The target is the transcriptional regulator MraZ from Eubacteriales.

Target sequence: MSGELPYSIDQKGRMSFPQRFRDIIGERFMLTRGANHRLVAYSEEKWQSLVDKISAMHPGREKEMLTHMYVKGANPVETDKLGRILVPQALREYAGLIKDVYVVGAIDVAEIWDKSTYEDYTQSIDTEALYAAMAALE

Starting minibinder sequence: HHAGYPGETAAERRARYDRMLEIMEAQAAEMPPRIQQYIPKLRRALDEGRSPDALEPAMELLWLQFNRESRRLAEAQ

Here is the predicted structure of the unmutated complex.
């Protein structure tokens, strides 16, 4: 999955989800919080693999944190006959989804962003930020 | 700190980065110089065995800018 696709979300939290991304992750998938106020969509298979990996971790703070942040906060979503999903209110509030959104491809997962948040994030990542990240690689 | 997606192994992250670079390389000639110049540098860093954590900031920044620029090009046609 690649690209940046514009959509709208309505006041009830319903939005279309791209067919070409659904062809990859399925018509039923898991939606959860991601970094920088984005949402991340996982296929059921990739989600189950994530849960299995966390479940196999040694008991401790890292396992507890990942379980709380990513497993307990996840919501199953299913596309309707029109190819739309209902984004749960808690996830809409986290990501600031009001009207204009982008769905962004990230190979095996998709991301949902508020348009303004995404544009501010990508605009704040200027030539100097990328230069600094490349320089850290030496 | 939280590089990659939750539960992603180092091998899975490297595979994802490789596929991201393949996509960007296939369209590099259509990208502006501010994006185009970094694609071969990140490819070299990945191929030289730099860790996924070291690569993550640059991979994320470049990927998001690449996707945004691809949409802008499609809209300008």
């Amino acid at each position: 999955m690649s690209g940046e696709l514009p959509y709208s979300i309505d006041q009830k939290g319903r939005m279309s989800f791209p067919q070409r991304f659904r062809d990859i992750i399925g018509e039923r998938f898991m939606l959860t919080r991601g970094a920088n106020h984005r949402l991340v969509a996982y296929s059921e298979e990739k989600w189950q693999s994530l849960v299995d990996k966390i479940s196999a971790m040694h008991p401790g703070r890292e396992k507890e944190m990942l379980t709380h942040m990513y497993v307990k906060g996840a919501n199953p979503v299913e596309t309707d006959k029109l190819g739309r999903i209902l984004v749960p209110q808690a996830l809409r509030e986290y990501a600031g989804l009001i009207k204009d959104v982008y769905v962004v491809g990230a190979i095996d997962v998709a991301e949902i962003w508020d348009k303004s948040t995404y544009e501010d994030y990508t605009q704040s990542i200027d030539t100097e930020a990328l230069y600094a990240a490349m320089a850290a690689l030496e | 700190h939280h590089a990659g997606y939750p539960g992603e192994t180092a091998a899975e992250r490297r595979a994802r980065y490789d596929r991201m670079l393949e996509i960007m390389e296939a369209q590099a000639a259509e990208m502006p110089p501010r994006i185009q110049q970094y694609i071969p540098k990140l490819r070299r860093a990945l191929d030289e065995g730099r860790s996924p954590d070291a690569l993550e900031p640059a991979m994320e920044l470049l990927w998001l800018q690449f996707n945004r620029e691809s949409r802008r090009l499609a809209e300008a046609q």

All structures and binding outcomes described here are predictions from modelled interfaces, not measurements.

With Y5->I and P6->V, the binder is predicted to underperform the starting design, which remains the working design. Both positions lie in the binder's N-terminal loop. Tyrosine rests against target V40, A106 and V109 and hydrogen-bonds to E111, whereas isoleucine meets Y42 and V109 and has no hydroxyl to offer. Valine keeps the proline's contacts with target L50 and Y70, though it may hold the loop less rigidly.

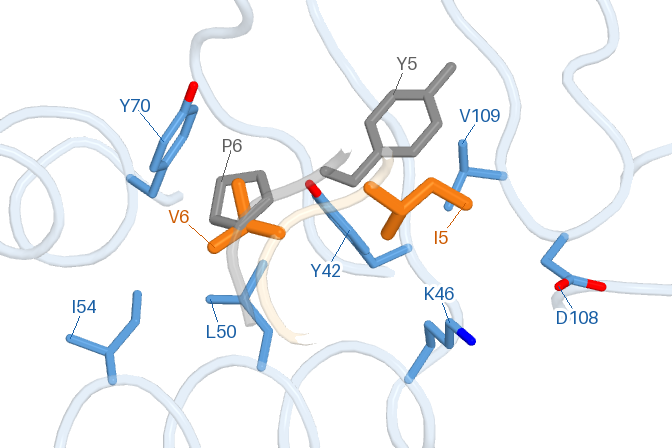
Y5->I and P6->V near target Y42, L50, Y70 and V109, with old side chains gray, new ones orange and target residues blue. Here and below, any dashes link polar atoms that lie close in one sampled model; the description keeps to bonds found in a majority of the models.

Following G7->S and R68->Q, the target is expected to be bound about as well as by the working design, and neither is kept. In the loop, serine retains the backbone hydrogen bond to target K53 and also leans against it. In helix 3, glutamine gives up packing with target E4 and T122 but still hydrogen-bonds to T122, suggesting that a neutral polar side chain can serve here.

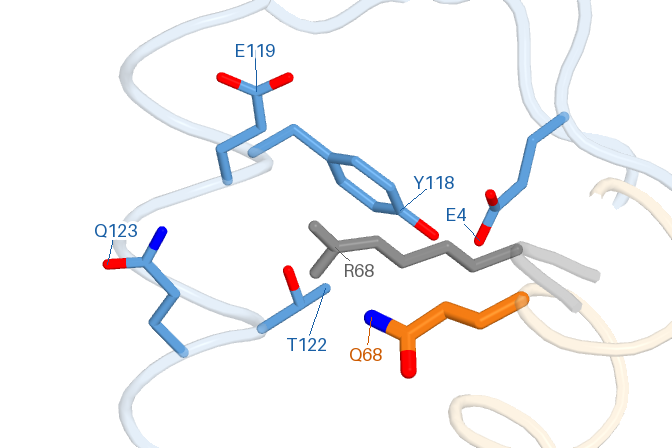
R68->Q near target E4, Y118 and T122.

Modelled binding after Y5->N and T9->E moves downward, and the complex can no longer be placed reliably. Asparagine may be too small and polar to replace the ring, while glutamate enters a loop position that only grazes target K53. Neither can be singled out.

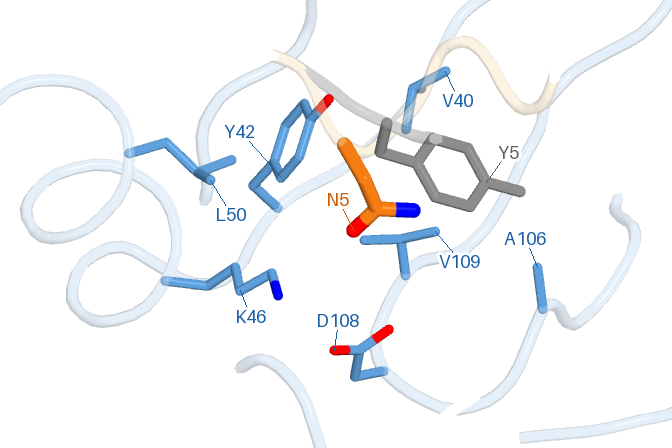
Y5->N near target V40, A106 and V109.

The predicted interface after Y5->R and R50->Q is plausibly less stable. Arginine trades the hydrogen bond to target E111 for one to the A106 backbone and a salt bridge with D108. In the loop before helix 3, glutamine still hydrogen-bonds to the backbone of target L137 but no longer lies against that residue, perhaps because it is shorter.

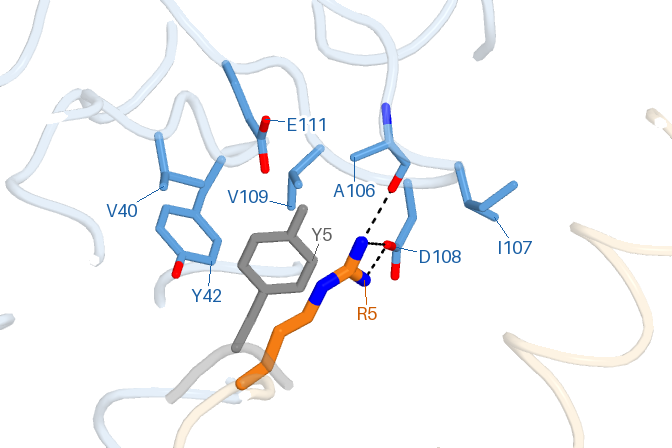
Y5->R near target A106, D108, V109 and E111.

The variant with R50->K and L55->I is predicted to perform like the working design and is not adopted. Lysine, long and cationic like arginine, preserves both the hydrogen bond and the packing at target L137. Isoleucine in helix 3 withdraws almost entirely from L137, but binder A45 now touches it, which may compensate.

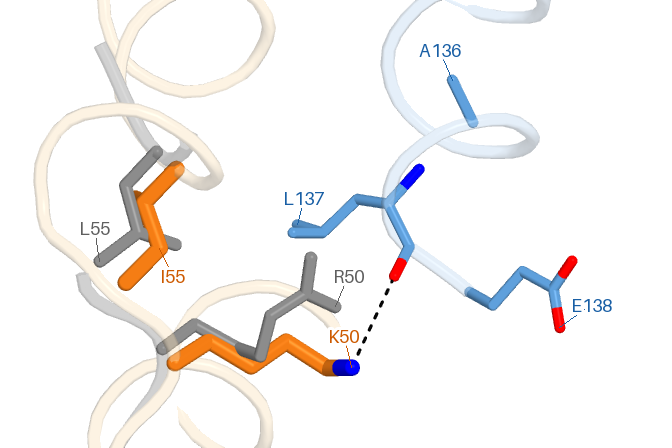
R50->K and L55->I near target L137.

Following E60->A and R68->M, the target is expected to be bound less well, and no dependable complex emerges. Both substitutions remove polar groups from helix 3. Alanine cannot reproduce the glutamate's salt bridge with target R38 or its hydrogen bond to Y121, and methionine is a poor hydrogen-bonding partner for T122. Their separate costs are unknown.

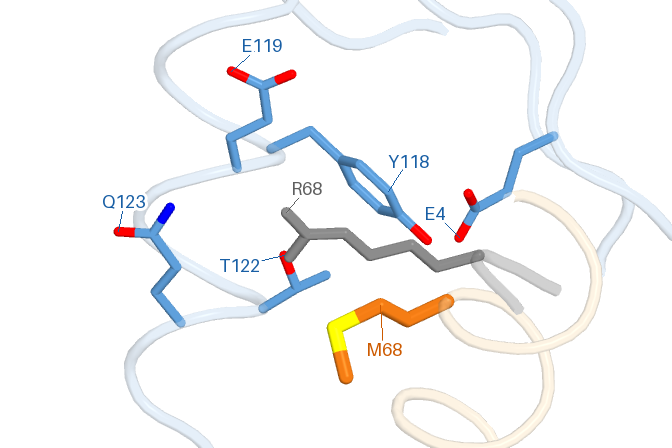
R68->M near target E4, Y118 and T122.

After E8->H and E60->Y, computed binding moves neither up nor down, so the working design stands. Histidine brings a previously unengaged loop position against target K46. Tyrosine replaces the polar links to target R38 and Y121 with packing against Y121, so position 60 apparently need not be acidic.

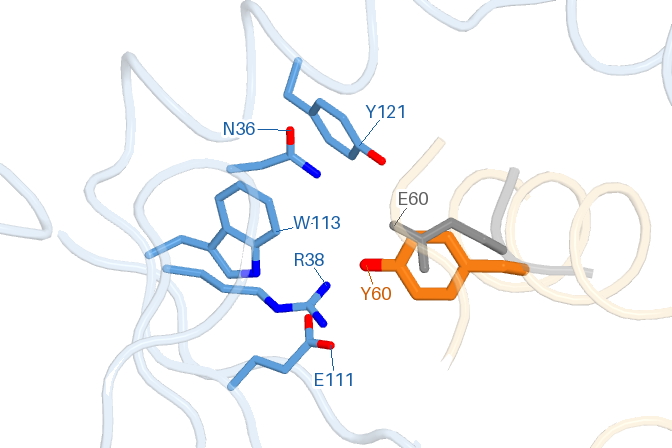
E60->Y near target R38 and Y121.

The modelled interface after L64->I and Q65->L is plausibly more stable, and this variant becomes the working design. In helix 3, position 64 shifts from target Y118 and Y121 to T122 and I125. At position 65, leucine exchanges a hydrogen bond to the target I125 backbone for contact along I125, D126, T127 and L130. Binder R34 and A58 also reach target T127 and M134, respectively. Covering this partly hydrophobic stretch seems to outweigh the lost polar links, including the salt bridge from binder E60.

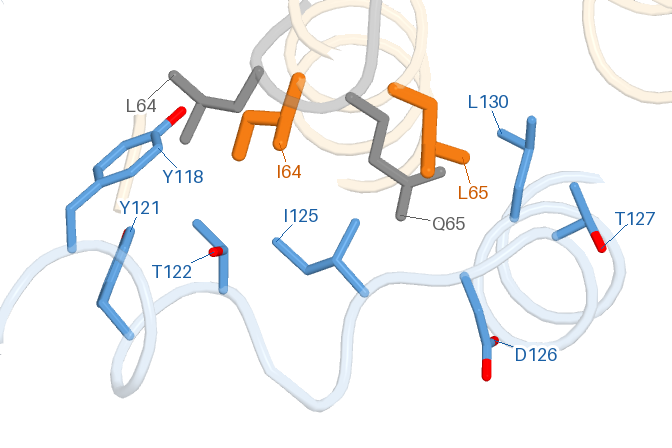
L64->I and Q65->L near target Y121, T122, I125, T127 and L130.

With R16->I and L62->M, the binder is predicted to match the working design, and neither is retained. Isoleucine in helix 1 keeps the contact with target I107 and adds D108, while methionine in helix 3 meets target L130 as leucine does. Nonpolar carbon from different side chains seems adequate at both sites.

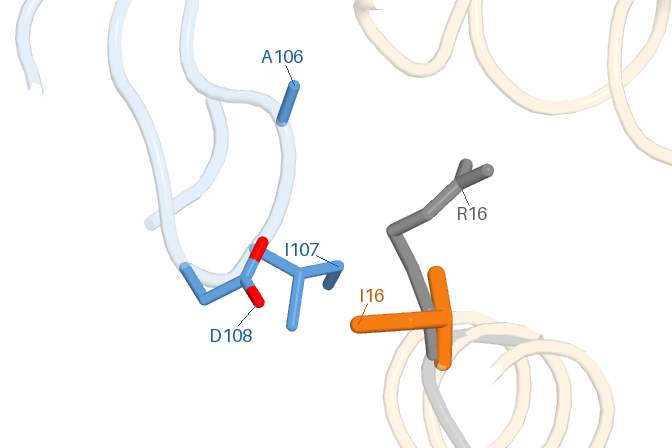
R16->I near target I107 and D108.

Following N67->Y and R71->A, the target is expected to be bound far less well, and the model finds no convincing arrangement. In the working design, these helix 3 residues hold the target's N-terminal region: asparagine hydrogen-bonds to the G3 backbone, and arginine lies against E4 and Y102, forming a salt bridge with E4. Tyrosine may be too bulky so near the backbone, and alanine has neither reach nor charge.

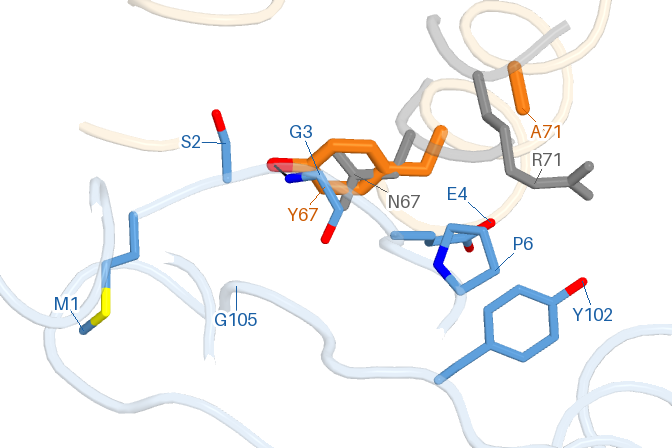
N67->Y and R71->A near target G3, E4 and Y102.

Predicted binding after T9->R, L55->K and E60->D moves downward. Arginine places a positive charge beside target K53, lysine only brushes L137, and the shorter aspartate loses the hydrogen bond to Y121. Charge repulsion may contribute, as may thinner coverage of L137, against which binder R50 also stops packing.

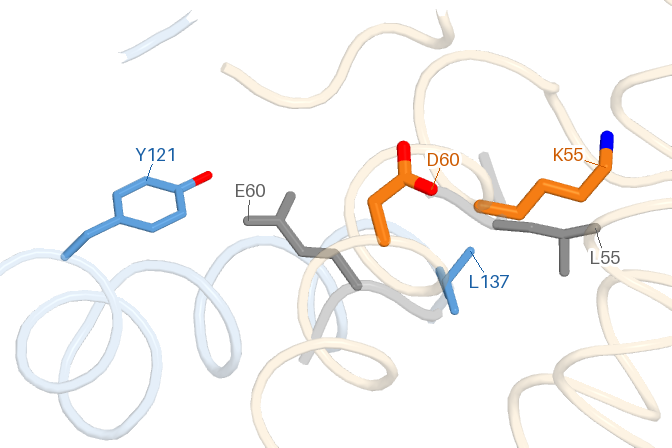
L55->K and E60->D near target Y121 and L137.

The computed interface after I64->L and N67->E is plausibly far less stable, with no trustworthy placement of the binder. Leucine undoes an adopted substitution, while glutamate replaces the amide beside target G3 with a longer, charged group close to acidic E4. The starting design accommodates L64, so suspicion falls mainly on position 67, although its effect is not isolated.

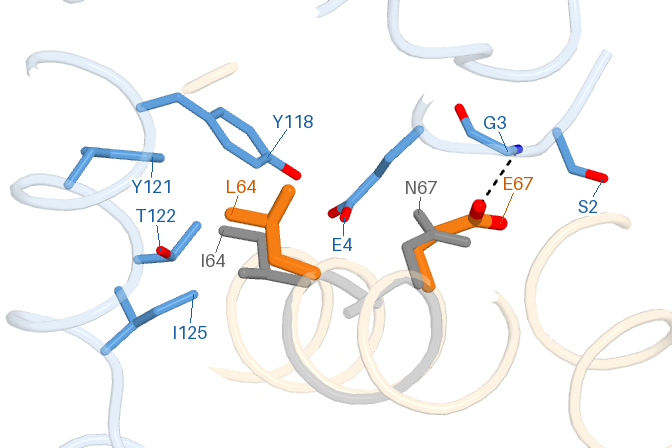
I64->L and N67->E near target G3, E4, T122 and I125.

The variant with I64->L and R68->K is predicted to underperform the working design. Leucine turns toward target Y121, leaving T122 and I125. Lysine keeps the hydrogen bond to T122 but loses the arginine's bond to the I125 backbone. New salt bridges from binder K41 and E60 to target E138 and R38, respectively, do not appear to repay this looser hold around I125.

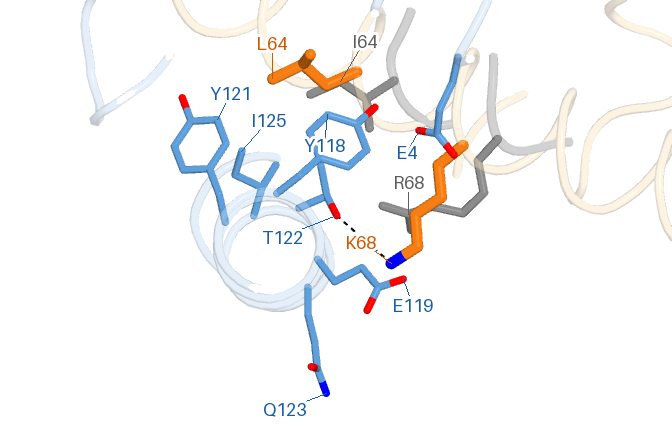
I64->L and R68->K near target Y121, T122 and I125.

Following Y5->R, L55->I and A58->G, the target is expected to be bound about as well as before, and the variant is set aside. Arginine again engages target D108 and the A106 backbone, though it sits near the like charge of K46. Isoleucine and glycine loosen helix 3 contacts with target L137, A133 and M134, while binder A45 again reaches L137. Arginine can thus be tolerated at position 5, hinting that R50->Q contributes to the earlier decline.

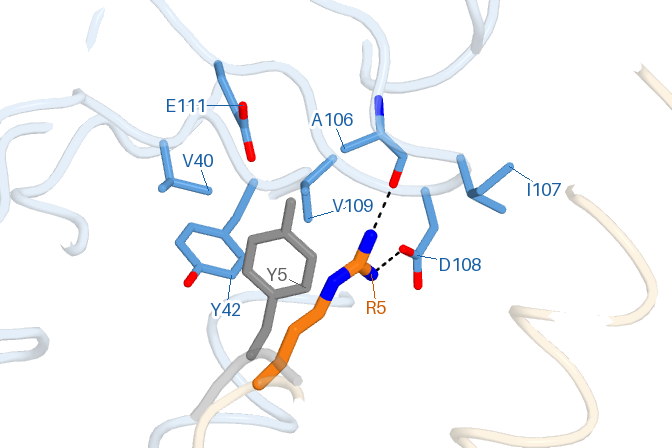
Y5->R near target A106, D108 and V109.

Modelled binding after M20->N and L61->Y moves upward, and both enter the working design. Asparagine in helix 1 still touches target I107. Tyrosine in helix 3 retains the leucine's contacts with target I125, A129 and L130 and extends to A133, while binder R68 gains a salt bridge with target E4. Broader coverage by the ring is a reasonable explanation, though the substitutions are only tested together.

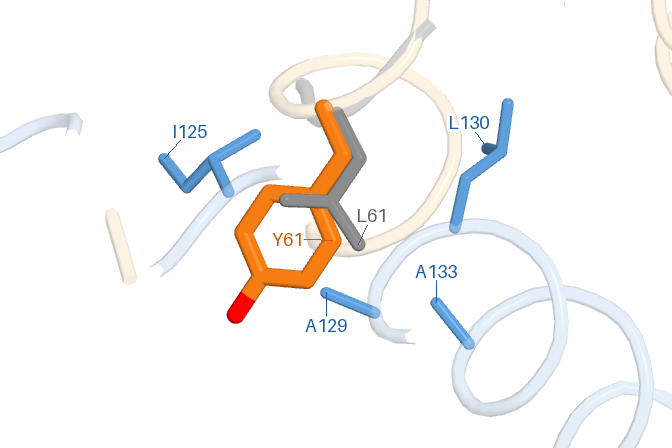
L61->Y near target I125, A129, L130 and A133.

The predicted interface after R50->S and P57->A is plausibly less stable. Serine loses both the packing and the backbone hydrogen bond at target L137, whereas position 57 in helix 3 only skims target A133 with either side chain. Together with the glutamine and lysine variants, this suggests that position 50 benefits from a long side chain.

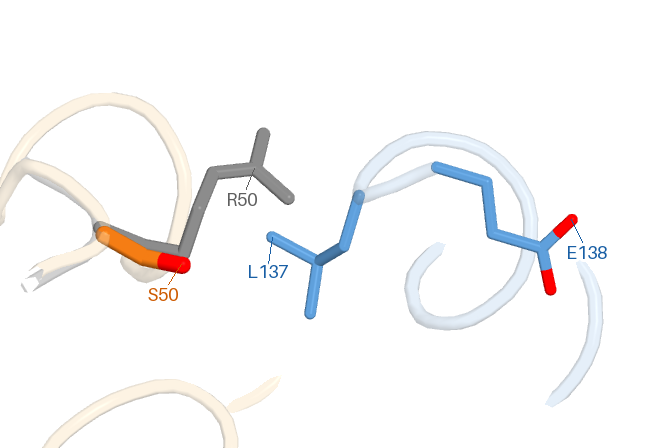
R50->S near target L137 and E138.

With R13->K, I35->L and K41->Q, the binder is predicted to outperform the working design, and all are kept. Position 13 in helix 1 has no persistent target contact before or after. In helix 2, leucine just reaches target L130, and glutamine settles against M134, which lysine only grazes. Binder W63 also gains contact with target M1, and binder N67 a hydrogen bond to the G105 backbone, while the R68 salt bridge disappears. These small shifts do not clearly explain the gain.

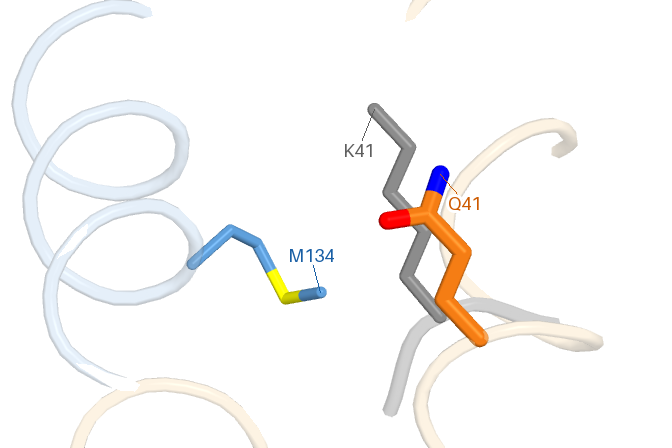
K41->Q near target M134.

This variant is the best overall and is predicted to bind far better than the starting design, with a confidently modelled interface. It carries R13->K, M20->N, I35->L, K41->Q, L61->Y, L64->I and Q65->L.

Final sequence: HHAGYPGETAAEKRARYDRNLEIMEAQAAEMPPRLQQYIPQLRRALDEGRSPDALEPAMEYLWILFNRESRRLAEAQ

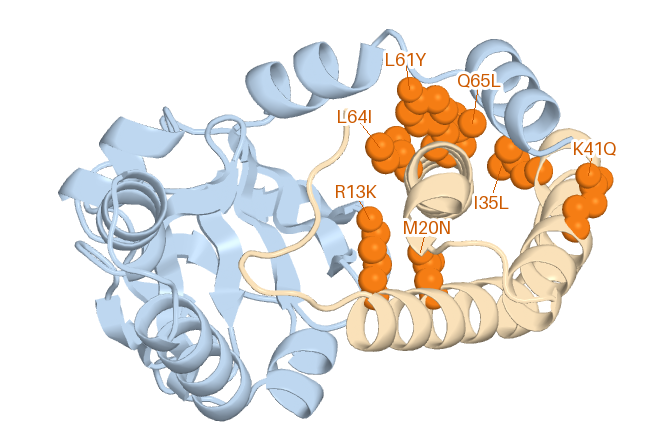
The final complex, with the target pale blue, the binder pale orange and side chains that differ from the start as orange spheres.

The predictions favor a binder whose helix 3 covers the target from T122 to A133 with large, mostly nonpolar side chains: tyrosine at 61, leucine or methionine at 62, isoleucine at 64 and leucine at 65. Binder Y38, Q41 and L42 extend this cover to target M134, and a long arginine or lysine at 50 holds L137. At the target's N-terminal region, the predictions favor keeping the small amide of N67 and the charge of R71, alongside W63, which spans target M1, S2, G105 and I107 but is never varied. Position 68 appears to need a hydrogen-bond donor, and position 5 a large side chain such as tyrosine or arginine. Although each is tested only in combination, the changes to avoid are bulk or negative charge at 67, short side chains at 5, 50, 60 or 71, and a positive charge beside target K53.